Researcher: How does a helical minibinder grip a surface where a few greasy side chains sit among many acidic ones, without burying unpaired charge? The target is an ATP-cone domain-containing protein from Clostridiaceae.

Target sequence: MEMAKVIVIKDNQVIEAFNKMTLLGSIKEAFESTGRSYSKELLDMLTNETINKLNLIGTELYTEDIYHATTDALDENGYDEEALTYKEQHQKDR

Starting binder: DVELKRRLTRELNRVDRIVRRARREFLSGAMSIDEGERLLDELKAALLALRDAVEAFRGDDSPEARRLRRAQRAAIYSYRGFQSAVRRAARAAQ

Predicted complex (target, then binder):
């Protein structure tokens, strides 16, 4: 799927173009918060896995779609602590 | 068109039910890892075809389009849960 056509809907009011580097940065932030060592290759792999999960949805993504896919990618690769931290960083409205 | 959106919603709801039942059967031991992997492949193909159909309604603000998008996410989230269960079992068997 062509990521250049992908848009992100936030709060039903704001439309942003999907940015792979923003996604990578959010994953990196989760690792920095837990203190677990990481490599650029690990971040790239997790980012790509997340994008692959988002491909099932299409080109009109809600922020909740991205949060769910990122959490799933972290969990599937054994990064449960990072997945929990990521959820707390992006689901603060509870 | 209203009827197409409603038909696609019914199809996505059906996929969701199939996935949830398959996961229960897998976790109960009624389905082998190989059977689970084959079924995941079939379900993924169905979700991709339905994704392509849902894309026709990108930007559509109607109540039917919103229901369609919700049904799609529900089926995808269920699929990811089933996929995770099968992958975990496959790793444990190595």
């Amino acid at each position: 799927m062509e990521m250049a056509k992908v848009i992100v809907i936030k709060d039903n009011q704001v439309i942003e173009a999907f940015n792979k580097m923003t996604l990578l940065g959010s994953i990196k932030e989760a690792f920095e918060s837990t203190g677990r060592s990481y490599s650029k290759e690990l971040l790239d792999m997790l980012t790509n896995e997340t994008i692959n999960k988002l491909n099932l949805i299409g080109t009109e993504l809600y922020t909740e779609d991205i949060y769910h896919a990122t959490t799933d990618a972290l969990d599937e690769n054994g990064y449960d602590e990072e997945a929990l931290t990521y959820k707390e960083q992006h689901q603060k409205d509870r | 068109d209203v009827e197409l959106k409603r038909r696609l919603t019914r199809e996505l709801n059906r996929v969701d039910r199939i996935v949830r039942r398959a996961r229960r059967e897998f976790l109960s031991g009624a389905m082998s890892i190989d059977e689970g992997e084959r079924l995941l492949d079939e379900l993924k193909a169905a979700l991709l075809a339905l994704r392509d159909a849902v894309e026709a309604f990108r930007g559509d603000d109607s109540p039917e389009a919103r229901r369609l998008r919700r049904a799609q996410r529900a089926a995808i989230y269920s699929y990811r849960g089933f996929q995770s269960a099968v992958r975990r079992a496959a790793r444990a068997a190595q």

Modeller: The binder's second and third helices and their connecting loop face target Leu56, Ile57 and the acids nearby. All structures and outcomes here are computed predictions, not measurements. Each variant is compared with the parent, the best design so far.

Researcher: What about S84V? Binder Ser84, on helix 3, only grazes target Glu76.

Modeller: Predicted affinity is about the same. Valine rests against target Asp72 and Glu76, with no evident gain.

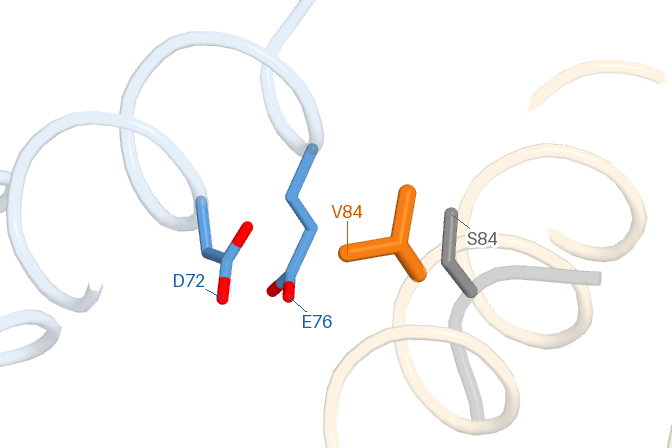
S84V beside target Asp72 and Glu76, with the old side chain gray, the new one orange and target residues blue. Only one of the repeated predictions is pictured each time, with dashes for its possible hydrogen bonds; the text follows the consensus of the predictions, so the two can differ.

Researcher: And L47A/R73H? Binder Leu47, on helix 2, brushes target Leu56. Binder Arg73, on helix 3, salt-bridges target Asp65 and hydrogen-bonds to the Glu60 backbone.

Modeller: This is a much poorer predicted binder. Alanine makes no stable contact, and histidine lies against target Ile57 and Tyr62. Losing arginine's polar bonds is the likely cost, though the swaps aren't separated.

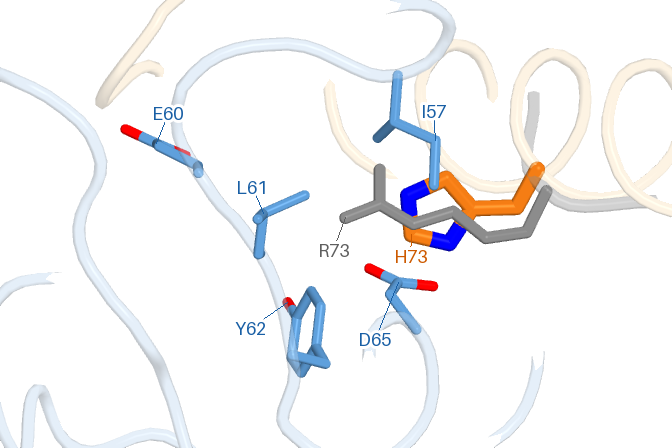
R73H with target Ile57, Glu60, Tyr62 and Asp65.

Researcher: R51S/R91Y? Binder Arg51, on helix 2, bonds to the target Asn55 backbone and lies along Leu56 to Gly58. Binder Arg91, on helix 3, bonds to target Glu76's backbone.

Modeller: It is predicted to bind far worse. No reliable binding arrangement emerges, so the new contacts are unknown. Serine probably cannot span arginine's footprint, but either swap could be responsible.

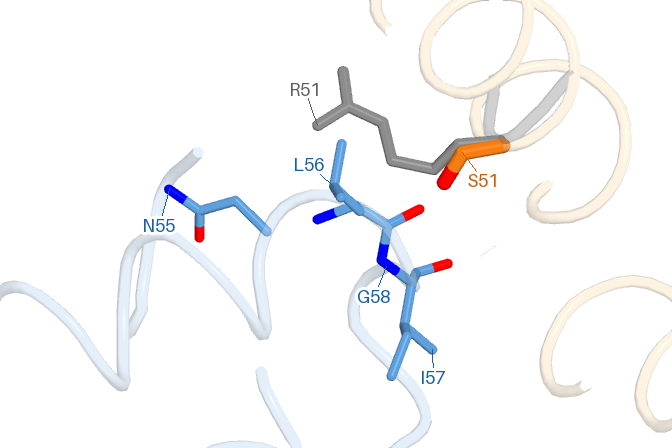
R51S laid onto the parent's pose, near target Asn55 to Gly58.

Researcher: Q83E? Binder Gln83, on helix 3, hardly reaches target Lys53 and Glu76.

Modeller: Predicted binding holds steady. Glutamate sits near like-charged target Glu76, with the repulsion perhaps screened by water.

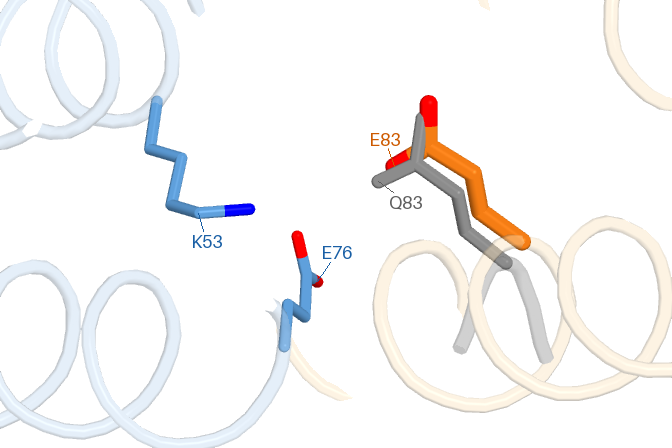
Q83E with target Lys53 and Glu76.

Researcher: I76V/S84V? Binder Ile76, on helix 3, presses on target Leu56 and Ile57, while binder Ser84 skims target Glu76.

Modeller: This is a better predicted binder and becomes the parent. Binder Val76 keeps both hydrophobic partners, and Val84 meets target Asp72, Asp75 and Glu76. Since S84V alone was neutral, I76V or the pairing seems responsible. A smaller side chain may let the helix seat more comfortably.

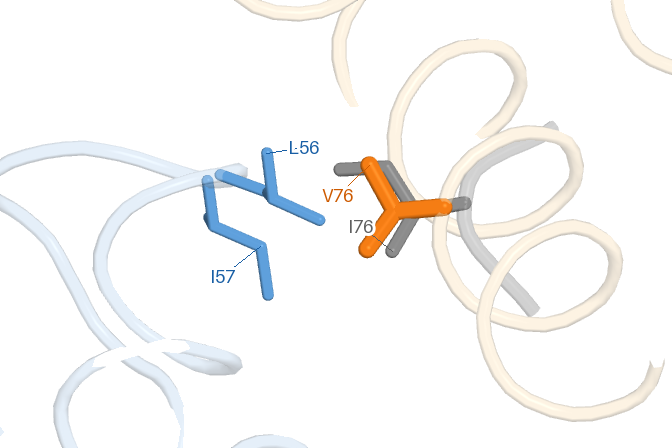
I76V against target Leu56 and Ile57.

Researcher: R87K? Binder Arg87, on helix 3, salt-bridges target Glu49 and Glu76, close to positive Lys53.

Modeller: Predicted affinity barely moves. Lysine touches target Glu76 without either bridge. It also escapes the nearby like charge, which may compensate.

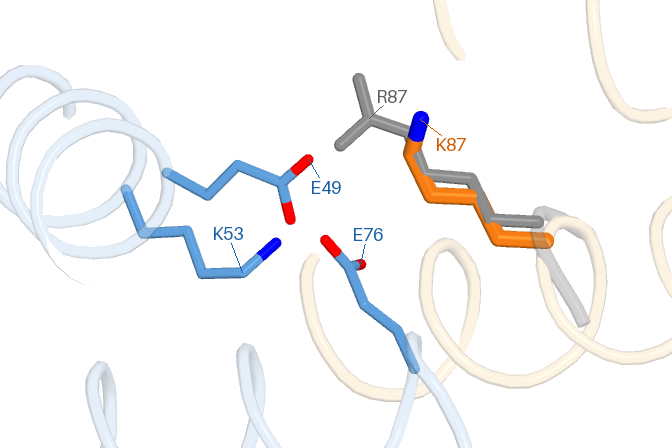
R87K with target Glu49, Lys53 and Glu76.

Researcher: R88K? Neighbouring binder Arg88 bonds to target Asp75's backbone, touches Glu76 and salt-bridges Asp80.

Modeller: It is an equivalent predicted binder. Lysine keeps the bridge and the Glu76 contact, so the backbone bond looks dispensable.

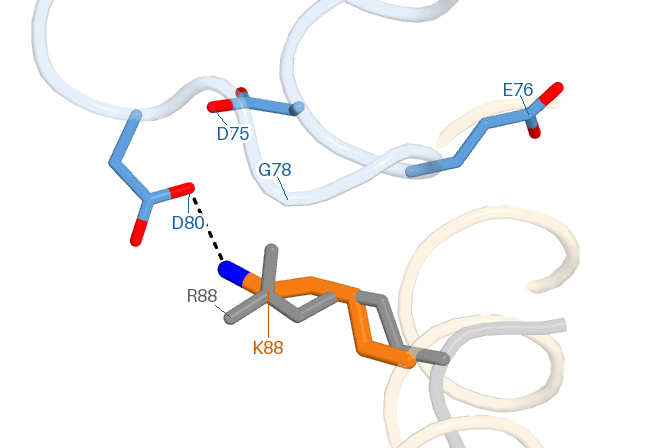
R88K with target Asp75, Glu76 and Asp80.

Researcher: E55K/Y77Q? Binder Glu55, on helix 2, lies on target Gly58 and hydrogen-bonds to Thr59. Binder Tyr77, on helix 3, bonds to target Asp65 and leans on His68.

Modeller: The pair is predicted to destabilize the complex. Lysine finds no lasting partner, and glutamine scarcely reaches target His68. Lysine cannot accept glutamate's hydrogen bonds and glutamine lacks tyrosine's ring and reach, so either could contribute.

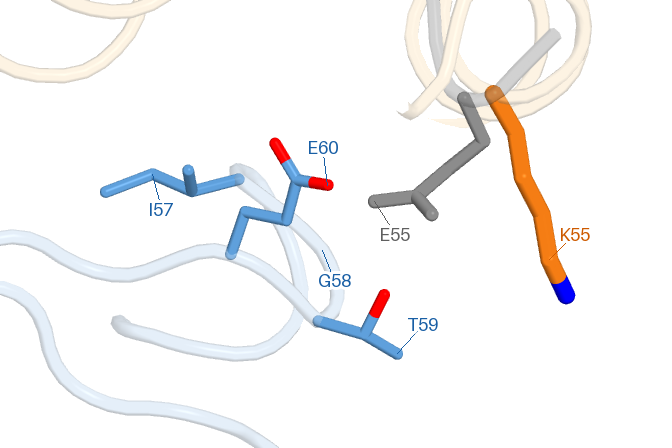
E55K near target Gly58, Thr59 and Glu60.

Researcher: R80W? Binder Arg80, on helix 3, salt-bridges target Asp72, touches Lys53 and Ala69, and bonds to the Lys53 backbone.

Modeller: Predicted affinity is higher, and this becomes the parent. Tryptophan keeps the backbone bond and packs against target Lys53, Leu54, Ile57, His68, Ala69 and Asp72. Its broad ring probably fills a partly hydrophobic hollow, outweighing the lost salt bridge, while its NH still serves as a donor.

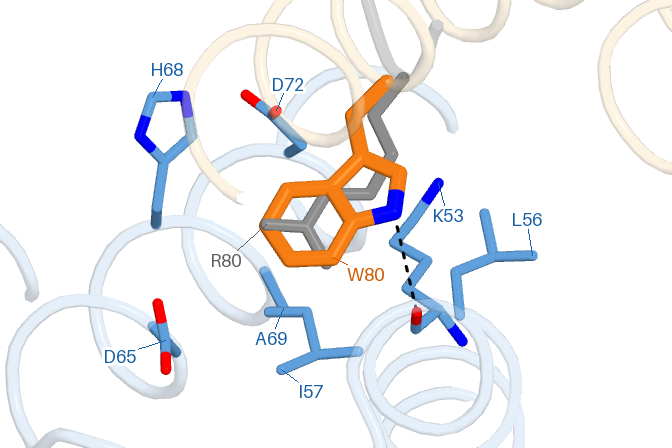
R80W among target Lys53, Ile57, His68, Ala69 and Asp72.

Researcher: Q83P? In this parent, binder Gln83 hydrogen-bonds to target Lys53.

Modeller: It is predicted to bind worse. Proline touches target Glu76 instead, and binder Gly59 loses its backbone bond to target Glu60. Glutamate was tolerated here, so proline probably hurts by distorting the helix near binder Trp80.

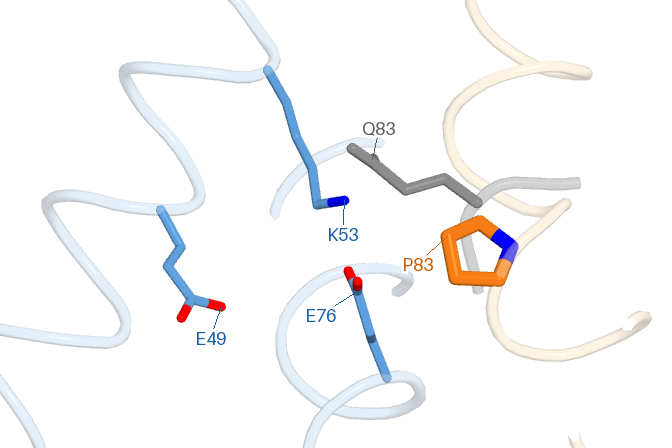
Q83P with target Glu49, Lys53 and Glu76.

Researcher: R58H/Y79F? Binder Arg58, in the loop, bonds to target Thr59 and the Lys5 backbone, and salt-bridges Glu60. Binder Tyr79, on helix 3, rests on target Leu56.

Modeller: The prediction is essentially unchanged. Histidine only touches target Glu60, and phenylalanine still covers Leu56. Neither arginine's bonds nor the hydroxyl seems essential.

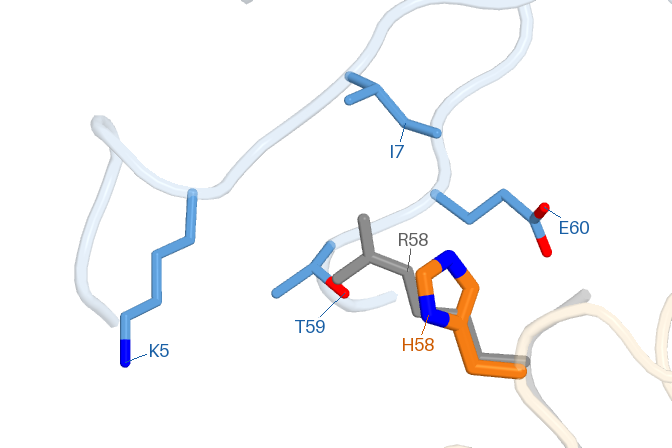
R58H with target Lys5, Thr59 and Glu60.

Researcher: K44P? Binder Lys44, on helix 2, leans on target Leu56.

Modeller: It is predicted to bind about equally well. Proline has no persistent target contact, but binder Leu47 now meets target Leu56, perhaps compensating. The contacts don't explain why this helix tolerates proline.

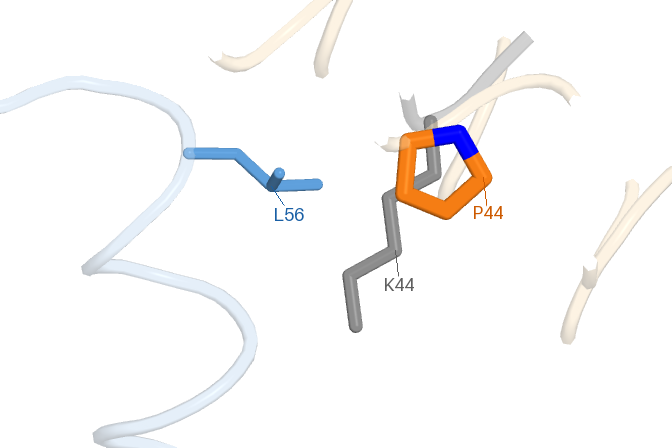
K44P near target Leu56.

Researcher: L47Y? Binder Leu47 only brushes target Leu56 in the parent.

Modeller: Predicted affinity is similar. Tyrosine makes equally faint contact, so its extra bulk apparently goes unused.

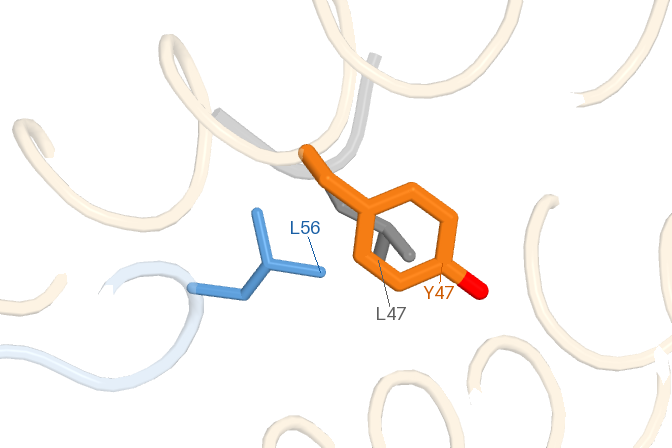
L47Y near target Leu56.

Researcher: R58K? Binder Arg58 still engages target Lys5, Thr59 and Glu60.

Modeller: This is a comparable predicted binder. Lysine keeps the bond to target Thr59 and touches Glu60, but drops the salt bridge and backbone bond. As with histidine, those seem to add little.

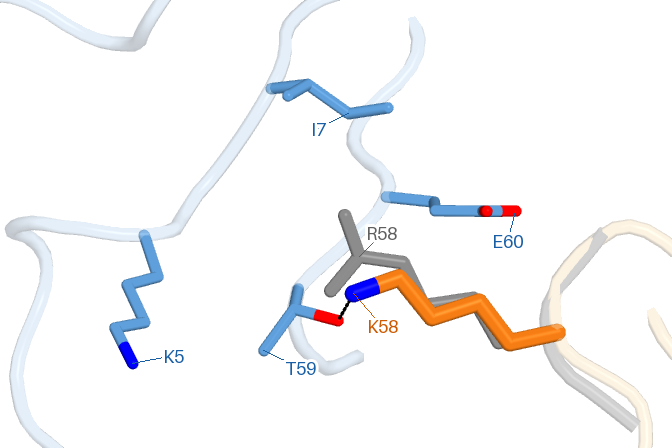
R58K with target Lys5, Thr59 and Glu60.

Researcher: E55H/R69I? Binder Glu55 bonds to target Thr59, while binder Arg69, on helix 3, now only grazes target Glu60 and Tyr62.

Modeller: Predicted binding stays level. Histidine hardly meets target Thr59, and isoleucine settles on Tyr62. Either glutamate's bonds are expendable or the new packing offsets their loss.

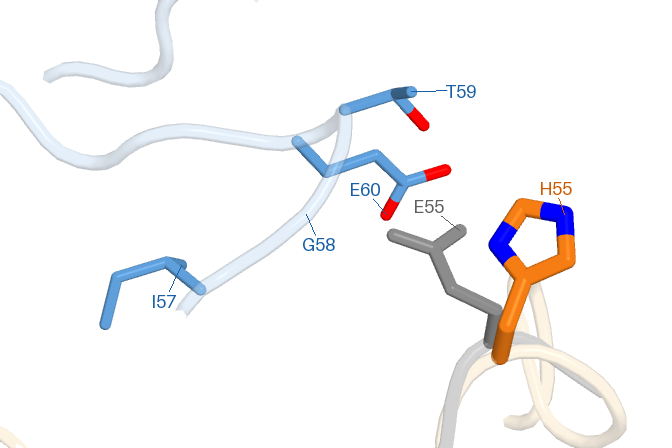
E55H near target Gly58, Thr59 and Glu60.

Researcher: V76Y? Binder Val76 sits on target Leu56 and Ile57.

Modeller: Predicted affinity is lower. Tyrosine touches the same pair, but binder Arg51 and Glu55 lose contact with target Gly58, and Glu55 loses its bond to the Thr59 backbone. The ring may wedge helix 2 away, consistent with valine suiting this spot better than isoleucine.

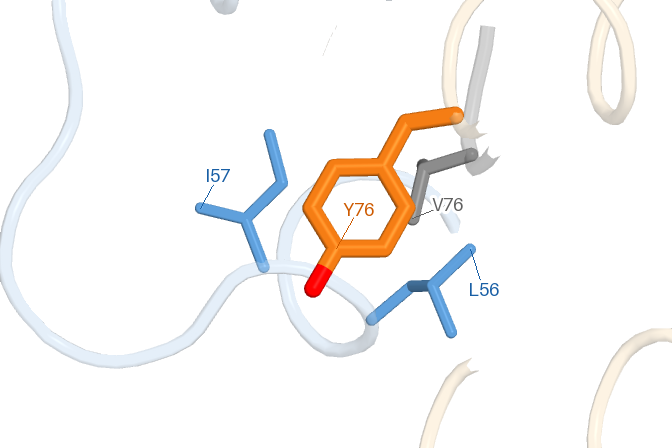
V76Y against target Leu56 and Ile57.

Researcher: Q83R/R87K? Binder Gln83 bonds to target Lys53, and binder Arg87 bridges target Glu49 and Glu76.

Modeller: Predicted stability is much the same. Binder Arg83 takes over the bridge to target Glu76 but approaches positive Lys53, while binder Lys87 merely touches Glu76. It looks like an even trade.

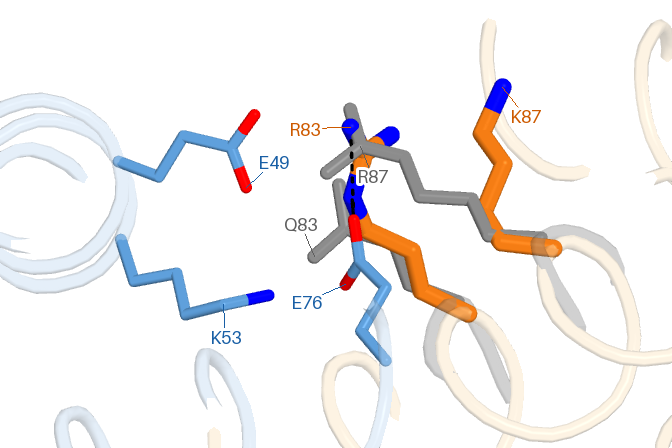
Q83R/R87K with target Glu49, Lys53 and Glu76.

Researcher: Y79A/R87K? Binder Tyr79 covers target Leu56, and binder Arg87 has those same two bridges.

Modeller: It is predicted to bind much as the parent does. Alanine loses target Leu56, lysine again touches Glu76, and binder Gln83 shifts its bond to target Glu76. With R87K neutral earlier, the ring seems optional, perhaps because other side chains surround Leu56.

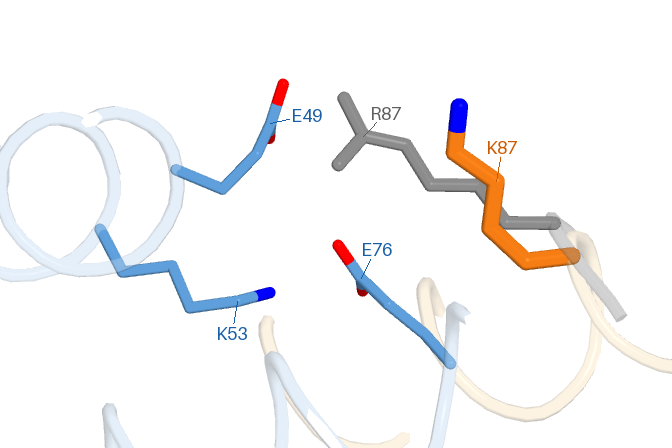
R87K with target Glu49, Lys53 and Glu76.

Researcher: K44M? Binder Lys44 lies against target Leu56.

Modeller: Predicted affinity shows no real change. Methionine only skims that leucine, so its greasier side chain probably buries little.

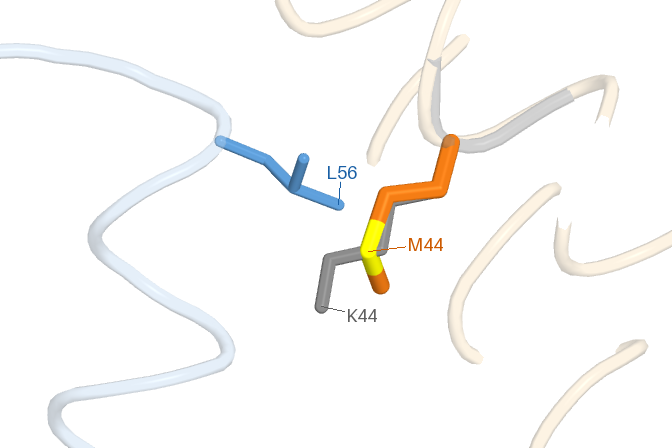
K44M near target Leu56.

Researcher: Which design comes out best?

Modeller: The one carrying I76V/R80W/S84V, a far better predicted binder than the start, with a confidently modelled interface.

Final binder: DVELKRRLTRELNRVDRIVRRARREFLSGAMSIDEGERLLDELKAALLALRDAVEAFRGDDSPEARRLRRAQRAAVYSYWGFQVAVRRAARAAQ

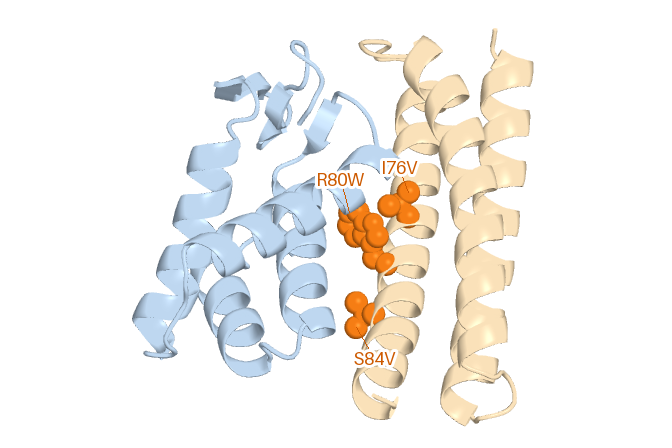
The whole final complex, target pale blue and binder pale orange, with side chains that differ from the start as orange spheres.

Researcher: What does this target want from a binder?

Modeller: The predictions favor a well-fitted hydrophobic centre: compact valine at binder position 76 against target Leu56 and Ile57, and tryptophan at 80, which covers the neighbouring hollow and bonds to the target Lys53 backbone. Valine at 84 accompanies them but shows no benefit alone.

Around that centre, they favor keeping binder Arg51 along the target backbone, and binder Arg73 and Tyr77 bonded to target Asp65, though that evidence comes only from paired swaps. Binder positions 44, 47, 58, 79, 87 and 88 tolerate the replacements tried, and 83 accepts either charge, so an outlying salt bridge is not necessarily valuable. The predictions argue against a bulky ring at binder position 76, proline at 83, and removing several polar anchors together.